The target is a nucleotidyltransferase domain-containing protein from Chloroflexota.

Target sequence: MNRDKLWARLRAIAQRIRAAHSGVQDVRVFGSIARGDHVGTSDVDILIILTDAPEQNLPADRIERSLLFYRYFDLPIGVDLLVYTASELEHKTPFLSRIYAESIPL

Starting minibinder sequence: MLEEAIEKVLENPEKRELALEIVRELLRRILGPEEVAGFSEEELEEYVEPVYYRVAFRVRVGRSTEREERFLRAIDEAIEEVRRQ

Computed backbone of the complex, before any changes:
Amino acid sequence: MNRDKLWARLRAIAQRIRAAHSGVQDVRVFGSIARGDHVGTSDVDILIILTDAPEQNLPADRIERSLLFYRYFDLPIGVDLLVYTASELEHKTPFLSRIYAESIPL
Amino acid sequence: MLEEAIEKVLENPEKRELALEIVRELLRRILGPEEVAGFSEEELEEYVEPVYYRVAFRVRVGRSTEREERFLRAIDEAIEEVRRQ
Repeated sequence: MNRDKLWARLRAIAQRIRAAHSGVQDVRVFGSIARGDHVGTSDVDILIILTDAPEQNLPADRIERSLLFYRYFDLPIGVDLLVYTASELEHKTPFLSRIYAESIPL
Repeated sequence: MLEEAIEKVLENPEKRELALEIVRELLRRILGPEEVAGFSEEELEEYVEPVYYRVAFRVRVGRSTEREERFLRAIDEAIEEVRRQ
């Protein structure tokens, strides 16, 4: 999948997620795709930011939330998800601060 | 309980080396190799927890490596040990 087609698919997926889940504040890419050095078979790194009071039908467990959103990424390449609330992101380690700063909104 | 389990894993030299290699590999992909090359082992230890969650996700979706699975098992075994205390 070429780079432009991948970005278009990711933006369409992000729109579907935001439309289906009012508690999703932002959907962003990070890692190699955000740096511009992604190769066609590399995994894509996605950050999903939730409001602090997400909709009641979202799981409380972090891994289960990631699995719920994973179903939207019908792509021929691997996708790794990080899901955090806005509060969790503000109290973040240096890791999360760096990821957010380098990420690009979809 | 996860924090205590990570401390137990980091106390075992072989498990610690596995954990740090997994952390380096995933951080290189996320932050780029040049930045990660500058991290001390103590700095890498601070990332074991977020990397654990990322590996757990990768295992659940079937995209983990054998080494990532060994890392996850080491942490999960330590969690069980902490729970029994």

All structures and outcomes described here are model predictions; none comes from an experiment.

The first variant swaps binder alanine 56 to phenylalanine and ranks lower than the parent sequence. Like alanine, the new ring rests against target Ile63, but it finds no further partner, and binder Tyr53 loses its contact with target Arg62. Extra bulk here may disturb the neighbouring turn of the binder's third helix.

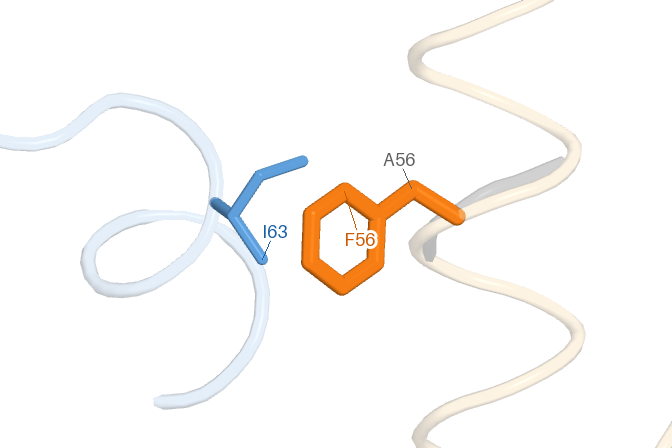
Alanine 56 to phenylalanine beside target Ile63, with the old side chain gray, the new one orange and target residues blue. The close-ups each come from a single predicted structure, whose polar contacts are dashed; a bond that most other predictions lack is treated as absent in the text.

With tyrosine 53 to arginine, predicted affinity falls. The tyrosine lies against target Arg62 and Ile63. Arginine keeps only the Arg62 contact and puts one positive charge beside another, so repulsion and lost packing are both plausible costs.

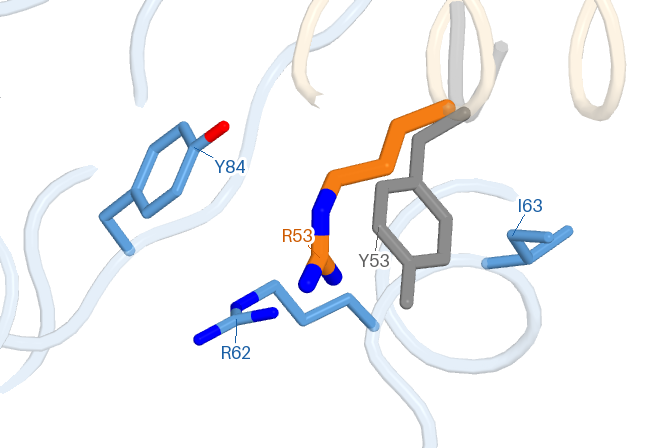
Tyrosine 53 to arginine, with target Arg62, Ile63 and Tyr84.

Combining isoleucine 30 to leucine, valine 55 to leucine, valine 59 to serine and arginine 63 to glutamate brings a large predicted loss. The variant cannot be placed reliably on the target. In the parent sequence, Ile30 nestles among target Phe30, Phe95 and Ile99, binder Arg63 pairs with target Asp43 and Asp80, and neither valine makes steady contact. The charge reversal is a natural suspect, but it is not isolated.

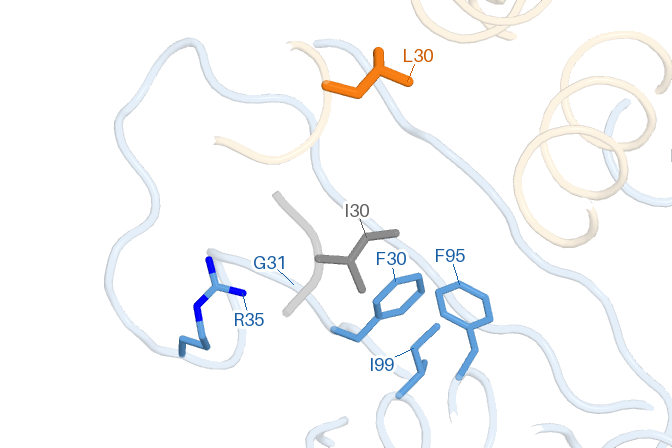
Isoleucine 30 to leucine, overlaid on the parent sequence's pose, with target Phe30, Arg35, Phe95 and Ile99.

Isoleucine 30 to leucine together with valine 61 to tryptophan ranks far lower, again without a dependable binding position. Leucine branches differently from isoleucine and may fit the hydrophobic patch poorly. Alternatively, tryptophan may be too large for the place where binder Val61 meets target Tyr70.

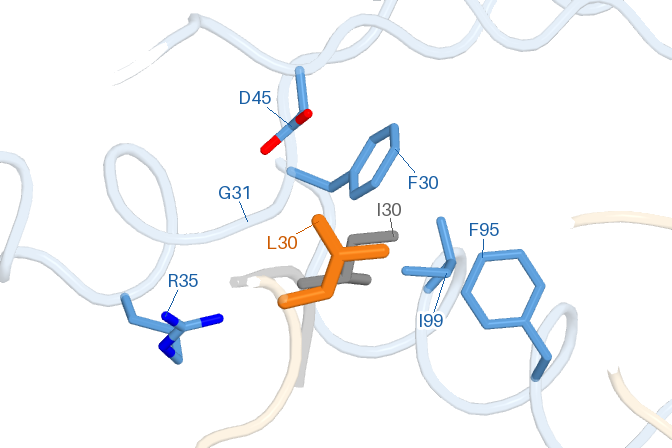
Isoleucine 30 to leucine, with target Phe30, Arg35, Phe95 and Ile99.

Computed binding holds about level for arginine 73 to glutamate. Neither side chain, on the binder's fourth helix, steadily touches the target, which probably explains why reversing the charge matters so little. The parent sequence stays.

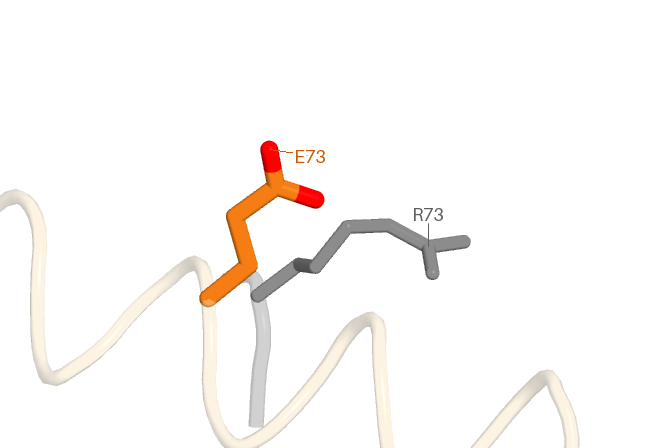
Arginine 73 to glutamate, with no target residue near enough to draw.

The next variant carries leucine 31 to tyrosine, glutamate 35 to arginine, tyrosine 53 to phenylalanine and arginine 60 to glutamate, and is a much poorer predicted binder. Its placement is too uncertain to read contacts from. In the parent sequence, Leu31 touches target Arg98, Glu35 forms a salt bridge with that arginine, and Arg60 forms one with target Glu64. Both bridges would become like-charge pairs, a likely but unproven cause.

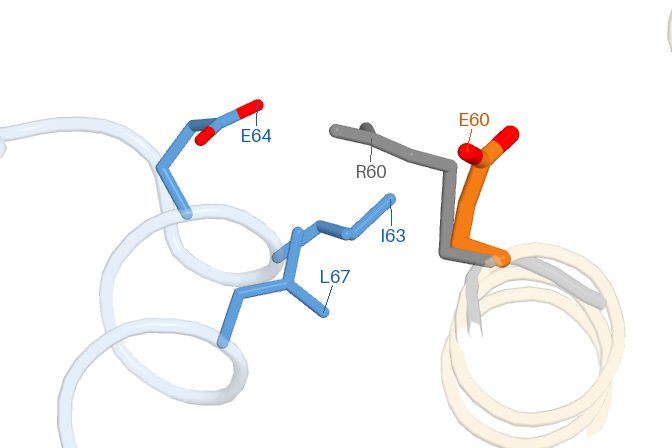
Arginine 60 to glutamate, overlaid on the parent sequence's pose, with target Ile63, Glu64 and Leu67.

Predicted affinity falls with alanine 56 to lysine plus arginine 63 to glutamate. Lys56 still touches target Ile63, and binder Tyr53 again loses target Arg62, as it does with phenylalanine at 56. Binder Glu63 keeps a hydrogen bond to the backbone of target Val79 and adds one to Tyr70, but now presents a negative charge to Asp43 and Asp80. Either swap could contribute.

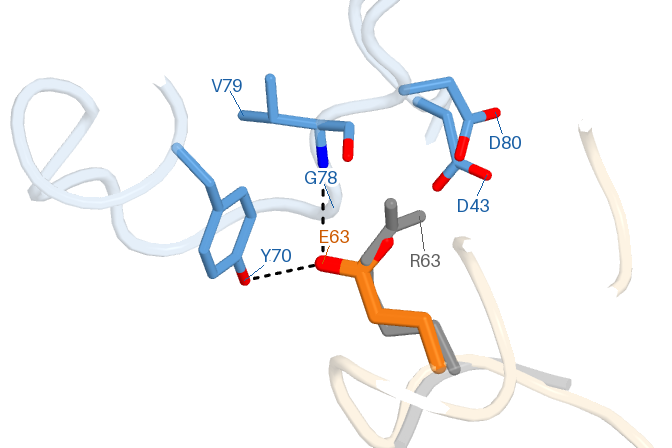
Arginine 63 to glutamate, with target Asp43, Tyr70, Gly78, Val79 and Asp80.

A variant with leucine 27 to tryptophan, isoleucine 30 to tryptophan, glycine 32 to tryptophan and arginine 58 to asparagine ranks lower. Trp27 stays on target Phe95, and Trp32 lies against target Arg35 and Arg98. Trp30 reaches target Leu82 but gives up Ile99 and a backbone hydrogen bond to Arg35. Asn58 cannot replace the salt bridges to target Asp43 and Asp80, and binder Arg54 loses its bridge to Asp45. The added aromatic surface apparently does not make up for these losses.

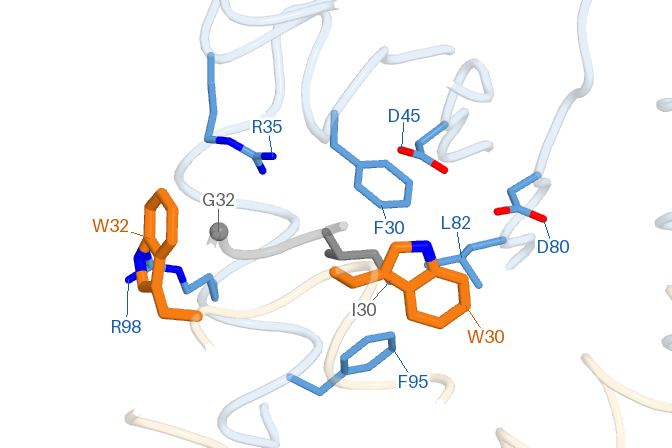
Isoleucine 30 to tryptophan and glycine 32 to tryptophan, with target Phe30, Arg35, Leu82, Phe95 and Arg98.

Valine 51 to leucine gives a predicted gain. Valine makes no steady contact from this spot on the third helix, whereas the longer leucine reaches target Phe95. Binder Phe39 also meets target Arg98, and binder Tyr47 touches Pro94 and hydrogen-bonds to Arg98. A small hydrophobic extension seems to complete the packing around Phe95. This variant becomes the parent sequence.

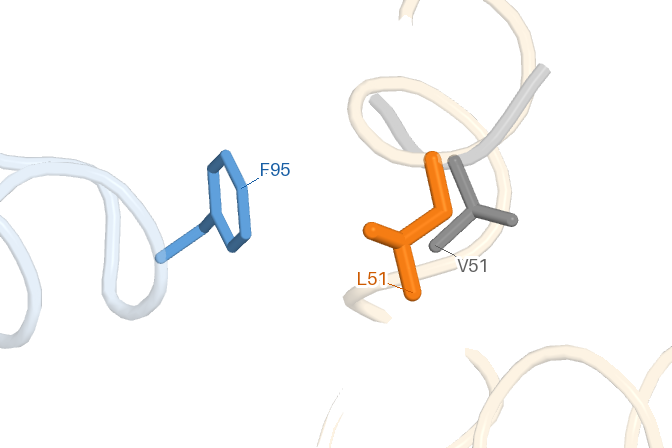
Valine 51 to leucine beside target Phe95.

Computed binding goes down with leucine 27 to proline. The contact with target Phe95 disappears, as does the hydrogen bond from binder Tyr47 to target Arg98. Proline is shorter and lacks a backbone amide hydrogen, so it may also distort the binder's second helix.

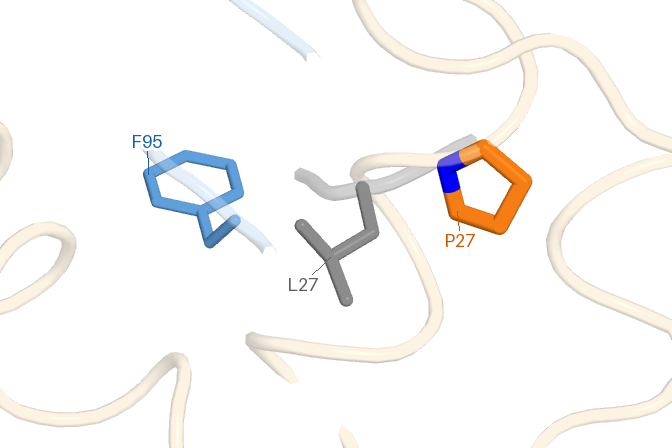
Leucine 27 to proline beside target Phe95.

Leucine 31 to phenylalanine with proline 50 to glycine makes a better predicted binder. Where leucine touches only target Arg98, Phe31 extends to Ile99 and Glu102. Gly50 merely grazes target Tyr84 and Phe95, though removing proline may relax the third helix. Binder Glu46 now meets target Pro94 and Tyr53 hydrogen-bonds to target Arg62, while Tyr47 loses its bond to Arg98. The credit cannot be divided, and both swaps enter the parent sequence.

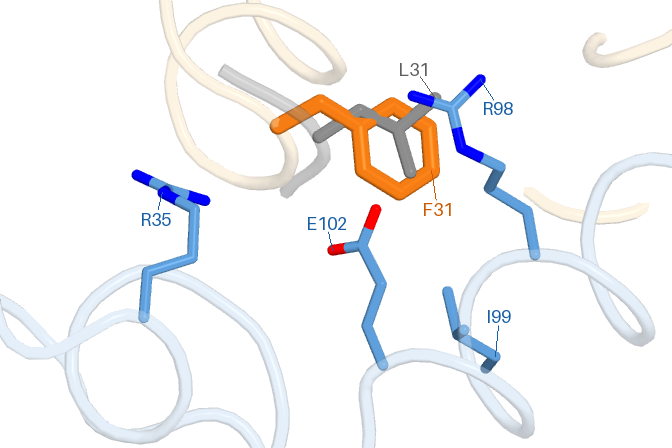
Leucine 31 to phenylalanine, with target Arg35, Arg98, Ile99 and Glu102.

Predicted affinity rises with glutamate 35 to asparagine and leucine 51 to isoleucine. Asn35, in a binder loop, gives up the salt bridge to target Arg98 and only brushes it, while Ile51 touches target Phe95 as leucine does. The contacts do not explain the gain, but they suggest this bridge is dispensable. Both swaps carry forward.

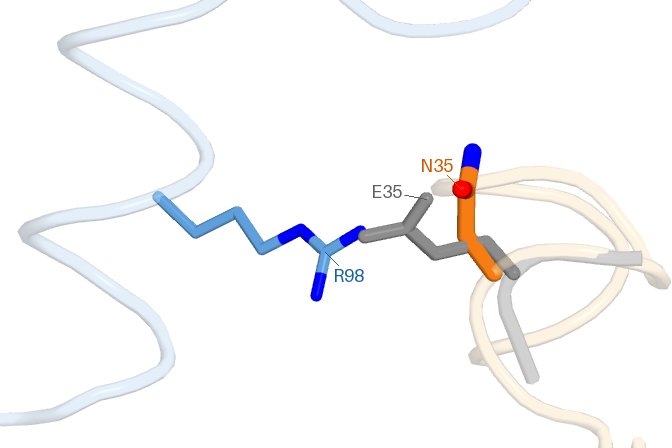
Glutamate 35 to asparagine beside target Arg98.

The variant with isoleucine 22 to valine, arginine 54 to threonine, serine 64 to alanine and isoleucine 75 to leucine ranks higher. Binder positions 22, 64 and 75 make no steady target contact before or after. Thr54 trades salt bridges with target Asp45 and Asp80 for a light touch on Leu82 and Phe95, and binder Arg58 settles more closely against Asp80. With Arg29, Arg58 and Arg63 already serving that acidic patch, Arg54 may be surplus, although effects within the binder could matter as much. All four swaps join the parent sequence.

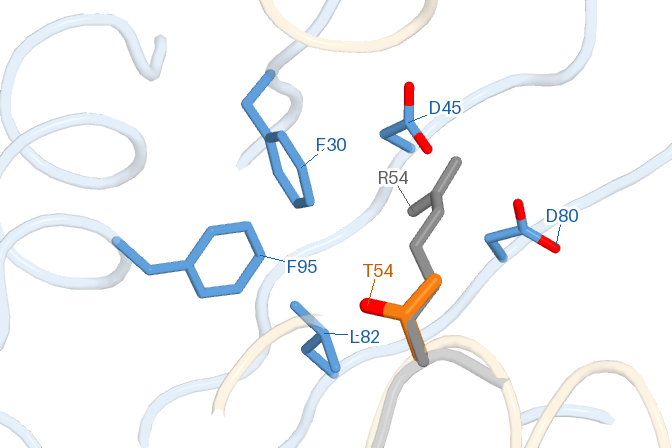
Arginine 54 to threonine, with target Asp45, Asp80, Leu82 and Phe95.

For arginine 63 to isoleucine, computed binding goes down sharply. From its loop, the binder's arginine bridges target Asp43 and Asp80, lies along Gly78 and hydrogen-bonds to the Val79 backbone. Isoleucine offers only nonpolar contact with Asp80, and binder Glu46, Tyr53 and Phe57 lose interactions too. Together with the glutamate variants, this suggests that the position needs a long, positive hydrogen-bond donor.

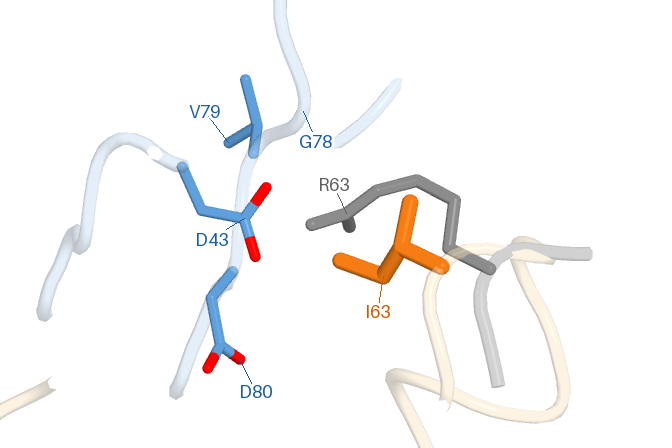
Arginine 63 to isoleucine, with target Asp43, Gly78, Val79 and Asp80.

Valine 61 to threonine leaves predicted affinity essentially unchanged. Threonine has nearly the shape of valine and rests against target Tyr70 in the same way, so size may matter more than polarity here. The parent sequence keeps valine.

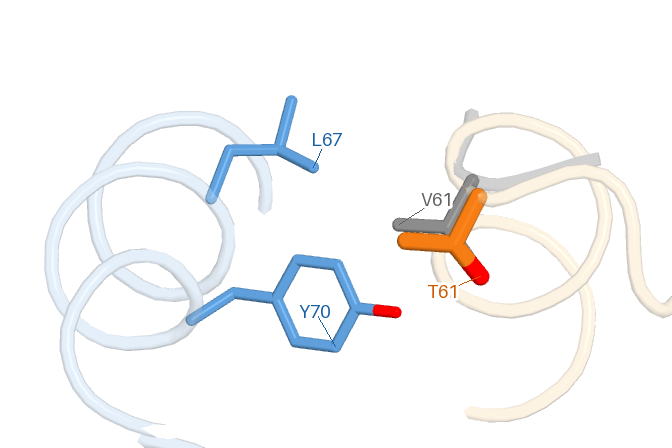
Valine 61 to threonine, with target Leu67 and Tyr70.

Pairing leucine 2 to isoleucine with valine 61 to threonine also ranks about the same as the parent sequence. Position 2, on the binder's first helix, stays out of steady contact, and Thr61 again meets target Tyr70. Neither swap is kept.

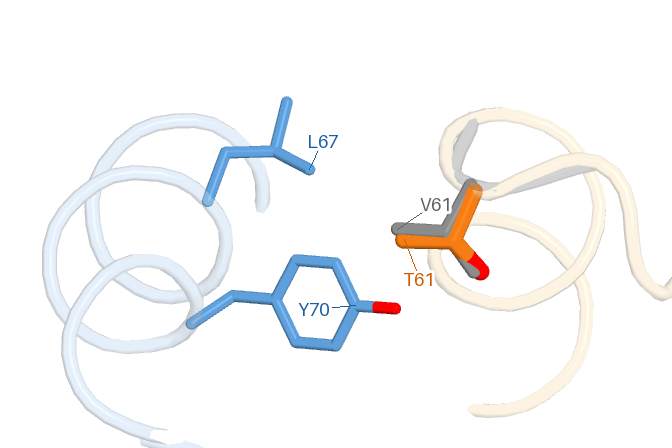
Valine 61 to threonine, here paired with the position 2 swap, near target Leu67 and Tyr70.

Arginine 29 to tyrosine with phenylalanine 57 to leucine brings no clear predicted gain or loss. Tyr29 drops the salt bridges to target Asp45 and Asp80 and only skims Arg35. Leu57 loses Asp80 but preserves the contacts with target Ser66, Leu67, Tyr70 and Leu81. Unless the effects cancel, Arg29 is replaceable and leucine fills this pocket adequately. The parent sequence stands.

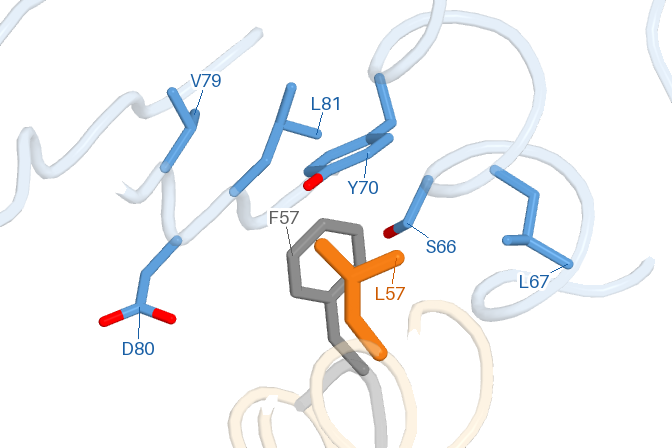
Phenylalanine 57 to leucine, with target Ser66, Leu67, Tyr70, Asp80 and Leu81.

Predicted affinity falls steeply with tyrosine 47 to tryptophan, isoleucine 51 to valine, tyrosine 53 to lysine and phenylalanine 57 to valine. Trp47 leaves target Pro94 and spreads over Leu82, Phe95, Leu96 and Ile99, while Val51 loses even a faint touch on Phe95. Lys53 replaces the hydrogen bond to target Arg62 with a like-charge encounter, and Val57 retains only target Leu67. An underfilled pocket and charge repulsion are likely costs, though neither is isolated.

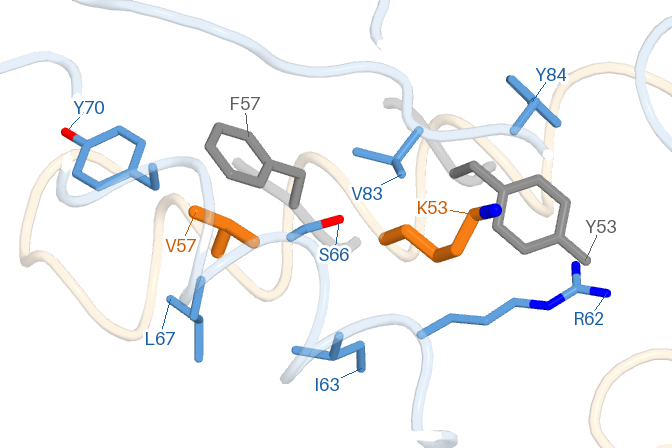
Phenylalanine 57 to valine and tyrosine 53 to lysine, with target Arg62, Ile63, Ser66, Leu67 and Tyr70.

The best design overall is the parent sequence carrying Val22, Phe31, Asn35, Gly50, Ile51, Thr54, Ala64 and Leu75. It ranks far higher than the start, and its interface is predicted with confidence.

Final sequence: MLEEAIEKVLENPEKRELALEVVRELLRRIFGPENVAGFSEEELEEYVEGIYYTVAFRVRVGRATEREERFLRALDEAIEEVRRQ

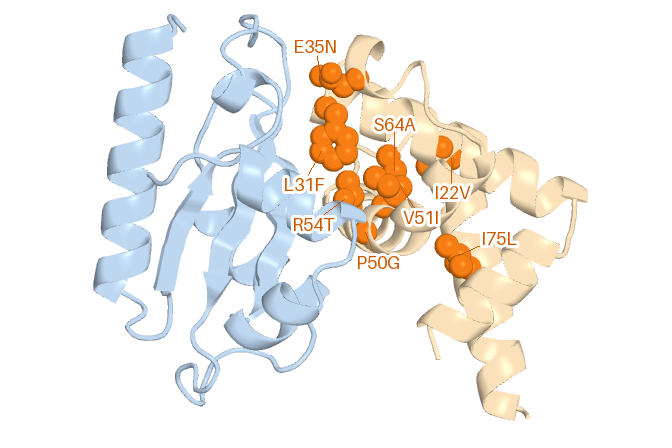
The final complex, with the target pale blue, the binder pale orange and side chains that differ from the start as orange spheres.

For this target, the predictions favor positive charge facing Asp43 and Asp80. Binder Arg63 has the clearest support, with Arg58 alongside it, whereas the salt bridges from positions 29, 35 and 54 appear expendable. Around target Phe30, Phe95, Arg98 and Ile99, they favor hydrophobic cover from binder Leu27, Ile30, Phe31 and Tyr47, with leucine or isoleucine at 51. Along the target helix from Arg62 to Tyr70, they favor binder Tyr53, a small residue at 56, phenylalanine or leucine at 57, Arg60 opposite target Glu64, and valine or threonine at 61.

The predictions argue against positive charge at binder position 53, acidic or hydrophobic replacements for Arg63, bulk at 56 and proline at 27. Replacing Ile30, reversing the charge at 35 or 60, and putting valine at 57 or tryptophan at 61 also look risky, though these appear only in combination with other swaps.